Interviewer: The target is a TusA-related sulfurtransferase from Planctomycetia, possibly a single domain, and the site spans helices and neighbouring loops. The binder is a nanobody.

Target sequence: MKVHSLNCQGMNCPMPIVELTKAARTLSEGDQIEVTATDMAFKPDVEAWARRMGHQITSYESDGEVQKAVISLGPPK

Starting nanobody: QWQLVESGGGLVQAGGSLRLSCTASGFTVSDYDMAWYRQTAGNEREWVAFIVIDGNTEYAKSVKGRFTISRDNAKNTVYLQMNSLKPEDTAVYYCATIDFDPETYIFRRYWGQGTPVTVSS

This is the structural model for those sequences.
């Protein structure tokens, strides 16, 4: 199991999702992505992305400015 | 043409309730994840609630237990029932689609024009 860190702070919709998609292509089922973002639209976007791609968000936290999500990759679509 | 039209905003006293409506034309709301956002003066839009295609809902911590998102497929409309309103809920409320296509990797979001809500103390 690999954990890939992805920094999307300062990016606006849809750029964090574009970056997540790129990162996921280089990883395998069971790997994790730890992504950080500041776009206030990020939570619903990453939820939709993960569901549609077959991934799972295992944690989400926000300090009011920076959001961090951990995503466990599912089987390849 | 895809359109989202929000309505139901207004002035209400703290502790009161409002129901916002978001009616879609050009597409079927049940085919997409749908969300409500709000924006206060001088700030970015923030996520409030969303409803997934299968009907599951999630809420921002600041509104959980007070707001309810729902969908009426026959009217092609998404609602936000806001109860126990606080002055901090004062904002312009926006409805939006959330659409990520895993076949093409295209992400789309379409916004309504917004409906203002003012909660007086």
């Amino acid at each position: 199991m690999k954990v890939h860190s992805l920094n999307c702070q300062g990016m606006n919709c849809p750029m964090p999702i574009v970056e997540l998609t790129k990162a996921a292509r280089t990883l395998s089922e069971g790997d994790q992505i730890e992504v950080t973002a500041t776009d206030m639209a990020f939570k619903p976007d990453v939820e939709a992305w993960a569901r549609r791609m077959g991934h799972q968000i295992t944690s989400y936290e926000s300090d009011g400015e920076v959001q961090k999500a951990v995503i466990s990759l599912g089987p390849p679509k | 043409q895809w359109q989202l039209v929000e309505s139901g905003g207004g002035l209400v006293q703290a502790g009161g309730s409002l129901r916002l409506s978001c009616t879609a034309s050009g597409f079927t709301v049940s085919d997409y994840d749908m969300a409500w956002y709000r924006q206060t003066a001088g700030n970015e839009r923030e996520w409030v609630a969303f409803i997934v295609i299968d009907g599951n809902t999630e809420y921002a911590k600041s509104v959980k237990g007070r707001f309810t998102i729902s969908r009426d497929n026959a009217k092609n409309t998404v609602y936000l029932q806001m109860n126990s309103l606080k002055p901090e809920d004062t904002a312009v409320y926006y409805c939006a689609t959330i659409d990520f296509d895993p076949e093409t990797y295209i992400f789309r979001r379409y916004w309504g024009q917004g409906t203002p809500v003012t909660v007086s103390s």

Designer: Every structure and binding outcome here comes from computational prediction, not measurement. Residues are numbered sequentially along each chain, not by an antibody scheme. The parent sequence is the best design so far.

Interviewer: If we make N56R in CDR2, does binding suffer?

Designer: No, predicted binding improves. Asn56 has no steady partner, whereas the longer, positive arginine forms a salt bridge with the target's Glu47. The edit joins the parent sequence.

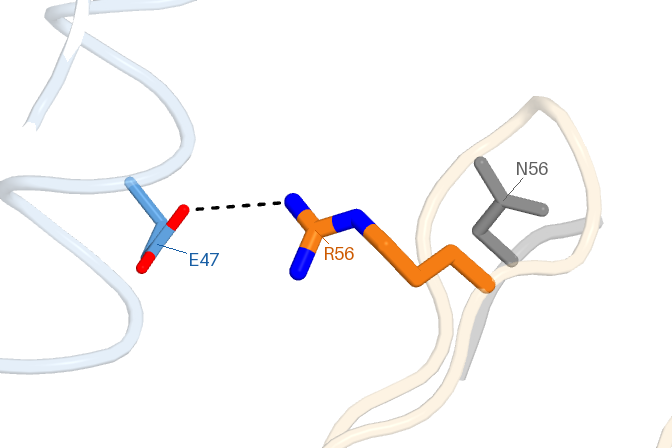
N56R beside target Glu47, with the old side chain gray, the new one orange and target residues blue. Here and below, any dashes link polar atoms that lie close in one sampled model; only those that persist from model to model count as bonds in the text.

Interviewer: Could I98K with R109K, both in CDR3, boost affinity?

Designer: No, predicted binding falls sharply. In the parent sequence, Ile98 rests on target Pro44 and Ala48, while Arg109 touches Cys13 and pairs with Asp45. The variant has no reliable placement, so contacts cannot assign blame.

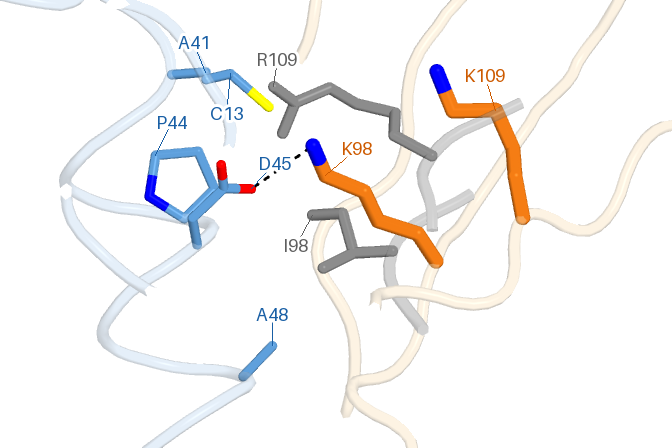
I98K and R109K near target Cys13, Pro44, Asp45 and Ala48.

Interviewer: Is V52Y in CDR2 likely to hurt the interaction?

Designer: Yes, it is predicted to hurt badly. Val52 lies against target Arg51, and with tyrosine no convincing complex emerges. The ring may be too bulky here.

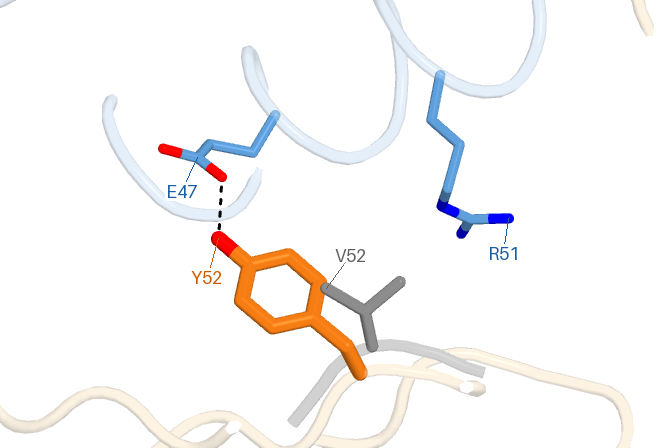
V52Y near target Glu47 and Arg51.

Interviewer: Is I53Y, next door, enhancing, neutral or detrimental?

Designer: Detrimental, by prediction. Ile53 only grazes target Arg51. Tyrosine packs against it, but the binder's Phe107 and Arg109 lose target Pro14 and Cys13, respectively. Those losses may outweigh the local gain.

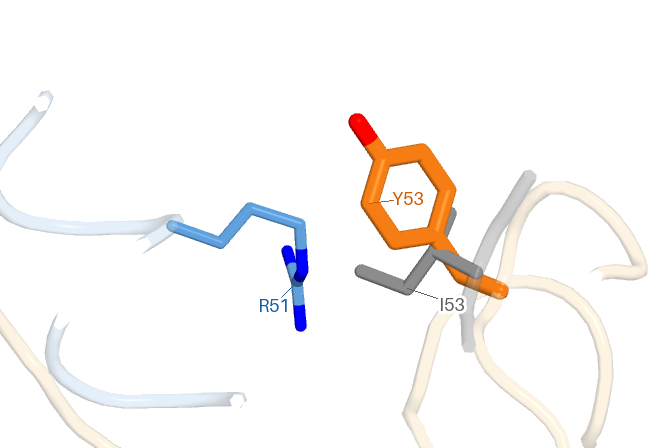
I53Y beside target Arg51.

Interviewer: True or false: F50R in CDR2 costs some binding.

Designer: True, predicted binding drops. Phe50 covers target Lys43, Pro44 and Glu47. Arginine adds a salt bridge to Glu47 but gives up Lys43, and the binder's Trp47 loses both its Lys43 contact and its backbone hydrogen bond to Met40. The ring's packing seems worth more than the charge pair.

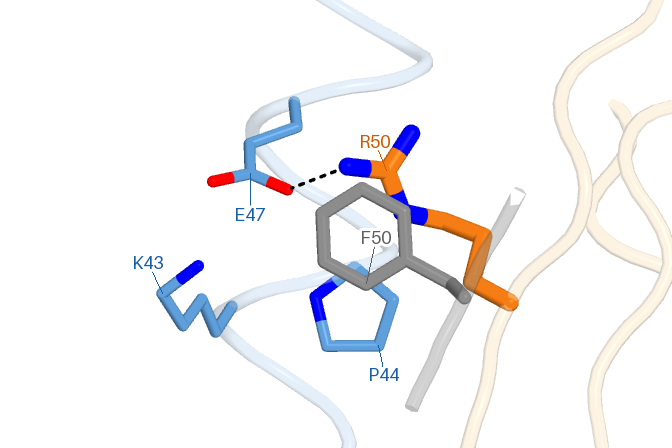
F50R near target Lys43, Pro44 and Glu47.

Interviewer: Does binding suffer with F107R and R109S in CDR3?

Designer: Yes, the predicted loss is large. Phe107 sits on target Pro14, Ile17 and Asp45, and Arg109 pairs with that same aspartate. Replacing both leaves no dependable pose, and their effects cannot be separated.

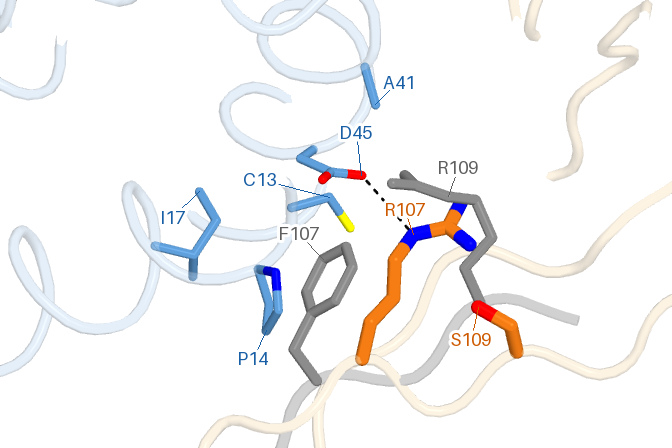
F107R and R109S near target Cys13, Pro14, Ile17 and Asp45.

Interviewer: Could Y105Q with R109K, also in CDR3, strengthen binding?

Designer: Yes, predicted binding rises. Tyr105 lies against target Thr21, Arg25 and Met53; glutamine keeps Thr21 and hydrogen-bonds to Arg25. Lys109 retains arginine's contacts with Cys13 and Asp45, though the binder's Asp99 loses its salt bridge to Arg52. Neither edit can take sole credit, and both enter the parent sequence.

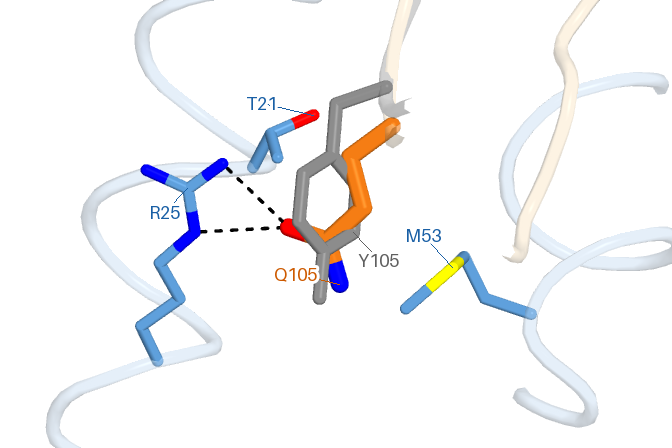
Y105Q near target Thr21, Arg25 and Met53.

Interviewer: How would you classify I53Q with I98E?

Designer: About neutral for predicted affinity, so the parent sequence stays. Gln53 packs more fully against target Arg51, while Glu98 keeps Pro44, loses Ala48 and sits near the like-charged Asp45. Elsewhere, the Asp99 salt bridge returns and the one from binder Glu58 to target Lys43 disappears. Gains and losses may cancel.

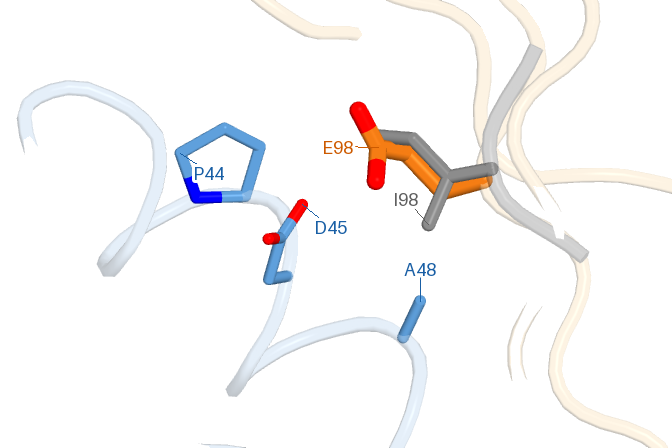
I98E near target Pro44, Asp45 and Ala48.

Interviewer: Is V52Y likely to hurt in the current parent sequence?

Designer: Yes, modelled binding is again far worse. Tyrosine touches and hydrogen-bonds to target Glu47 but abandons valine's contact with Arg51. A compact side chain apparently fits better.

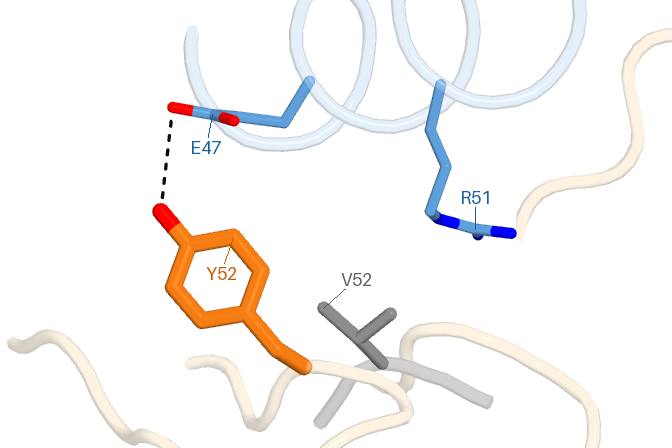
V52Y beside target Glu47 and Arg51.

Interviewer: True or false: Q105V with F107I sacrifices binding.

Designer: True, according to the prediction. Valine still touches target Thr21 but cannot make glutamine's hydrogen bond to Arg25. Isoleucine keeps Ile17 and Asp45 but loses Pro14. Either edit could be responsible.

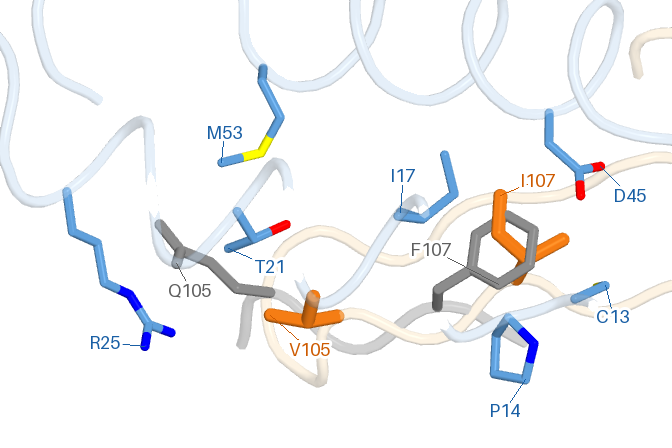
Q105V and F107I near target Pro14, Ile17, Thr21, Arg25 and Asp45.

Interviewer: If we combine F50T with F100R in CDR3, does binding suffer?

Designer: Yes, predicted binding suffers heavily. Phe100 occupies a largely hydrophobic target patch of Ile17, Trp49, Arg52 and Met53, which probably suits arginine poorly. But the Phe50 ring goes too, and without a credible pose the cause stays open.

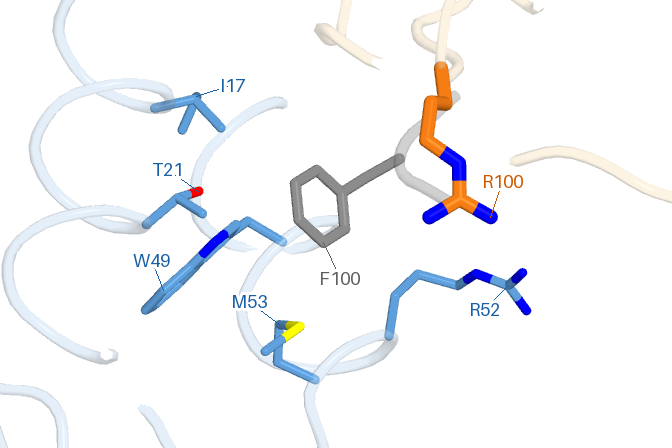
F100R laid onto the earlier design's pose, near target Ile17, Trp49, Arg52 and Met53.

Interviewer: Could F50E alone boost affinity?

Designer: No, it is expected to reduce it greatly, and the binder finds no clear placement. Glutamate removes the ring covering target Pro44 and would bring negative charge near Glu47, both plausible penalties.

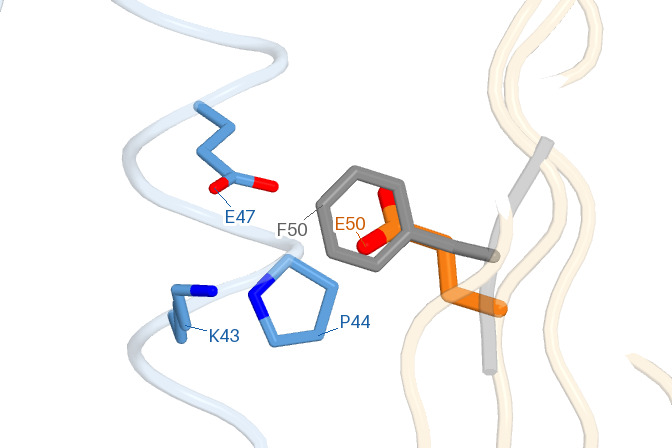
F50E near target Lys43, Pro44 and Glu47.

Interviewer: Is F107L likely to hurt?

Designer: No, it is predicted to help, and it joins the parent sequence. Leucine keeps target Asp45 but drops Pro14 and Ile17, while the binder's Asp99 regains its salt bridge to Arg52. That bridge also returns in designs that do not improve, so the contacts do not fully explain the gain.

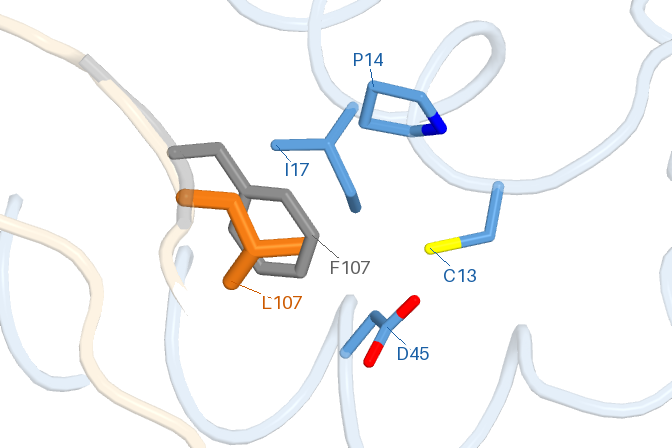
F107L near target Pro14, Ile17 and Asp45.

Interviewer: Enhancing, neutral or detrimental: D99H with K109R, in CDR3?

Designer: Detrimental to computed affinity. Histidine only brushes target Arg52, where aspartate makes a salt bridge. Arg109 keeps the Asp45 pairing and adds Cys13. The lost bridge may matter, but this design does not isolate it.

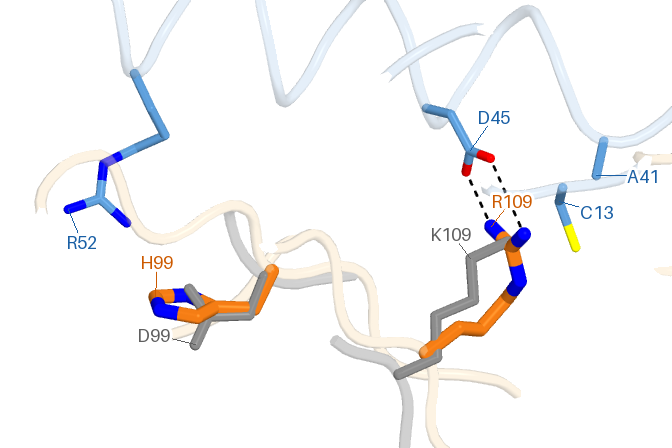
D99H and K109R near target Cys13, Asp45 and Arg52.

Interviewer: True or false: F100L with L107N costs binding.

Designer: True, and the predicted cost is large. Leu100 keeps target Arg52 and Met53 but loses Ile17, Trp49 and the backbone hydrogen bond to Arg52. Asn107 trades packing against Asp45 for a hydrogen bond to its backbone and a contact with Ile17. Thinner coverage of the hydrophobic patch may contribute, though other contacts shift too.

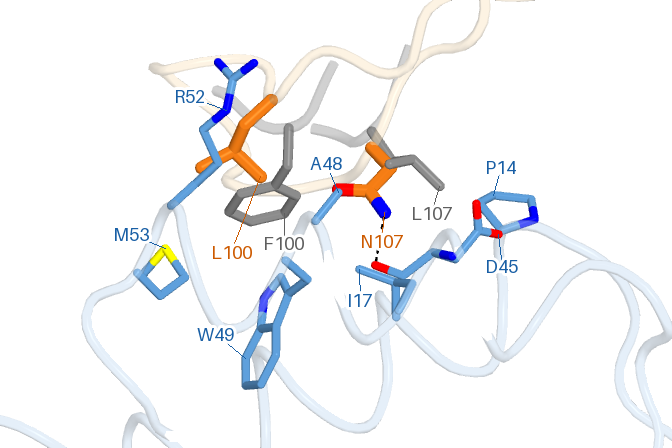
F100L and L107N near target Ile17, Asp45, Trp49, Arg52 and Met53.

Interviewer: Does binding suffer with K109R alone?

Designer: Yes, modelled binding weakens. Both side chains form a salt bridge with target Asp45, so the contacts leave lysine's advantage unexplained. This edit could also account for the loss seen alongside D99H.

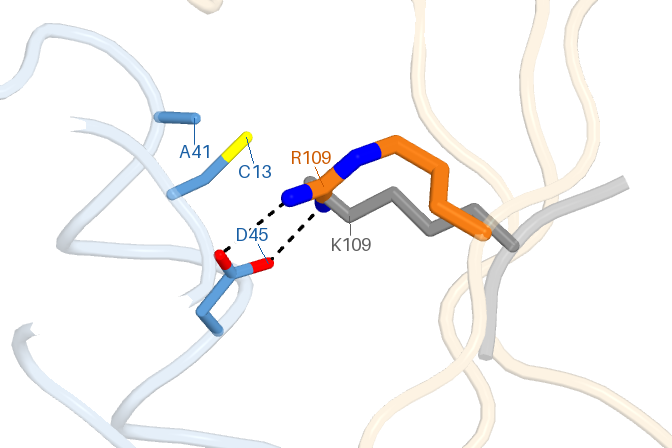
K109R near target Cys13, Ala41 and Asp45.

Interviewer: Could F50I with K109S improve binding?

Designer: No, predicted binding is far poorer, with no trustworthy pose. Isoleucine lacks the flat ring that covers target Lys43, Pro44 and Glu47, and serine cannot form a salt bridge with Asp45. Either or both may matter.

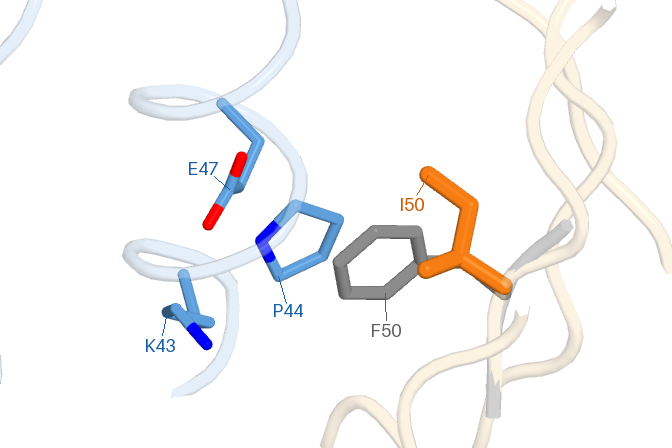
F50I laid onto the earlier design's pose, near target Lys43, Pro44 and Glu47.

Interviewer: Which design comes out best overall?

Designer: The one carrying N56R, Y105Q, F107L and R109K. It is predicted to bind far better than the start, with moderate confidence in its interface.

Its sequence: QWQLVESGGGLVQAGGSLRLSCTASGFTVSDYDMAWYRQTAGNEREWVAFIVIDGRTEYAKSVKGRFTISRDNAKNTVYLQMNSLKPEDTAVYYCATIDFDPETQILRKYWGQGTPVTVSS

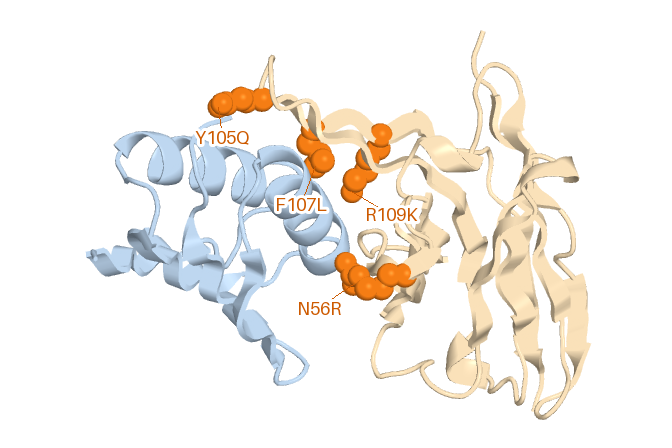
The final complex, with the target pale blue, the binder pale orange and side chains differing from the start as orange spheres.

Interviewer: What does this target want from a binder?

Designer: The predictions favor phenylalanine at binder position 50, over target Pro44, and at 100, against Ile17, Trp49 and Met53, although the evidence for Phe100 comes only from paired edits. Framework Trp47 adds packing and a backbone hydrogen bond, but no edit tests it.

Around these rings, they favor complementary charges: binder Arg56 for target Glu47, and lysine over arginine at 109 for Asp45. The binder's Asp33, Glu58 and Asp99 also pair with Arg51, Lys43 and Arg52, respectively. Compact valine suits 52, leucine suits 107, and glutamine at 105 offers target Arg25 a hydrogen bond, though its own contribution is not isolated.

They disfavor tyrosine at 52 or 53, and arginine or glutamate at 50, even when the replacement makes a new contact.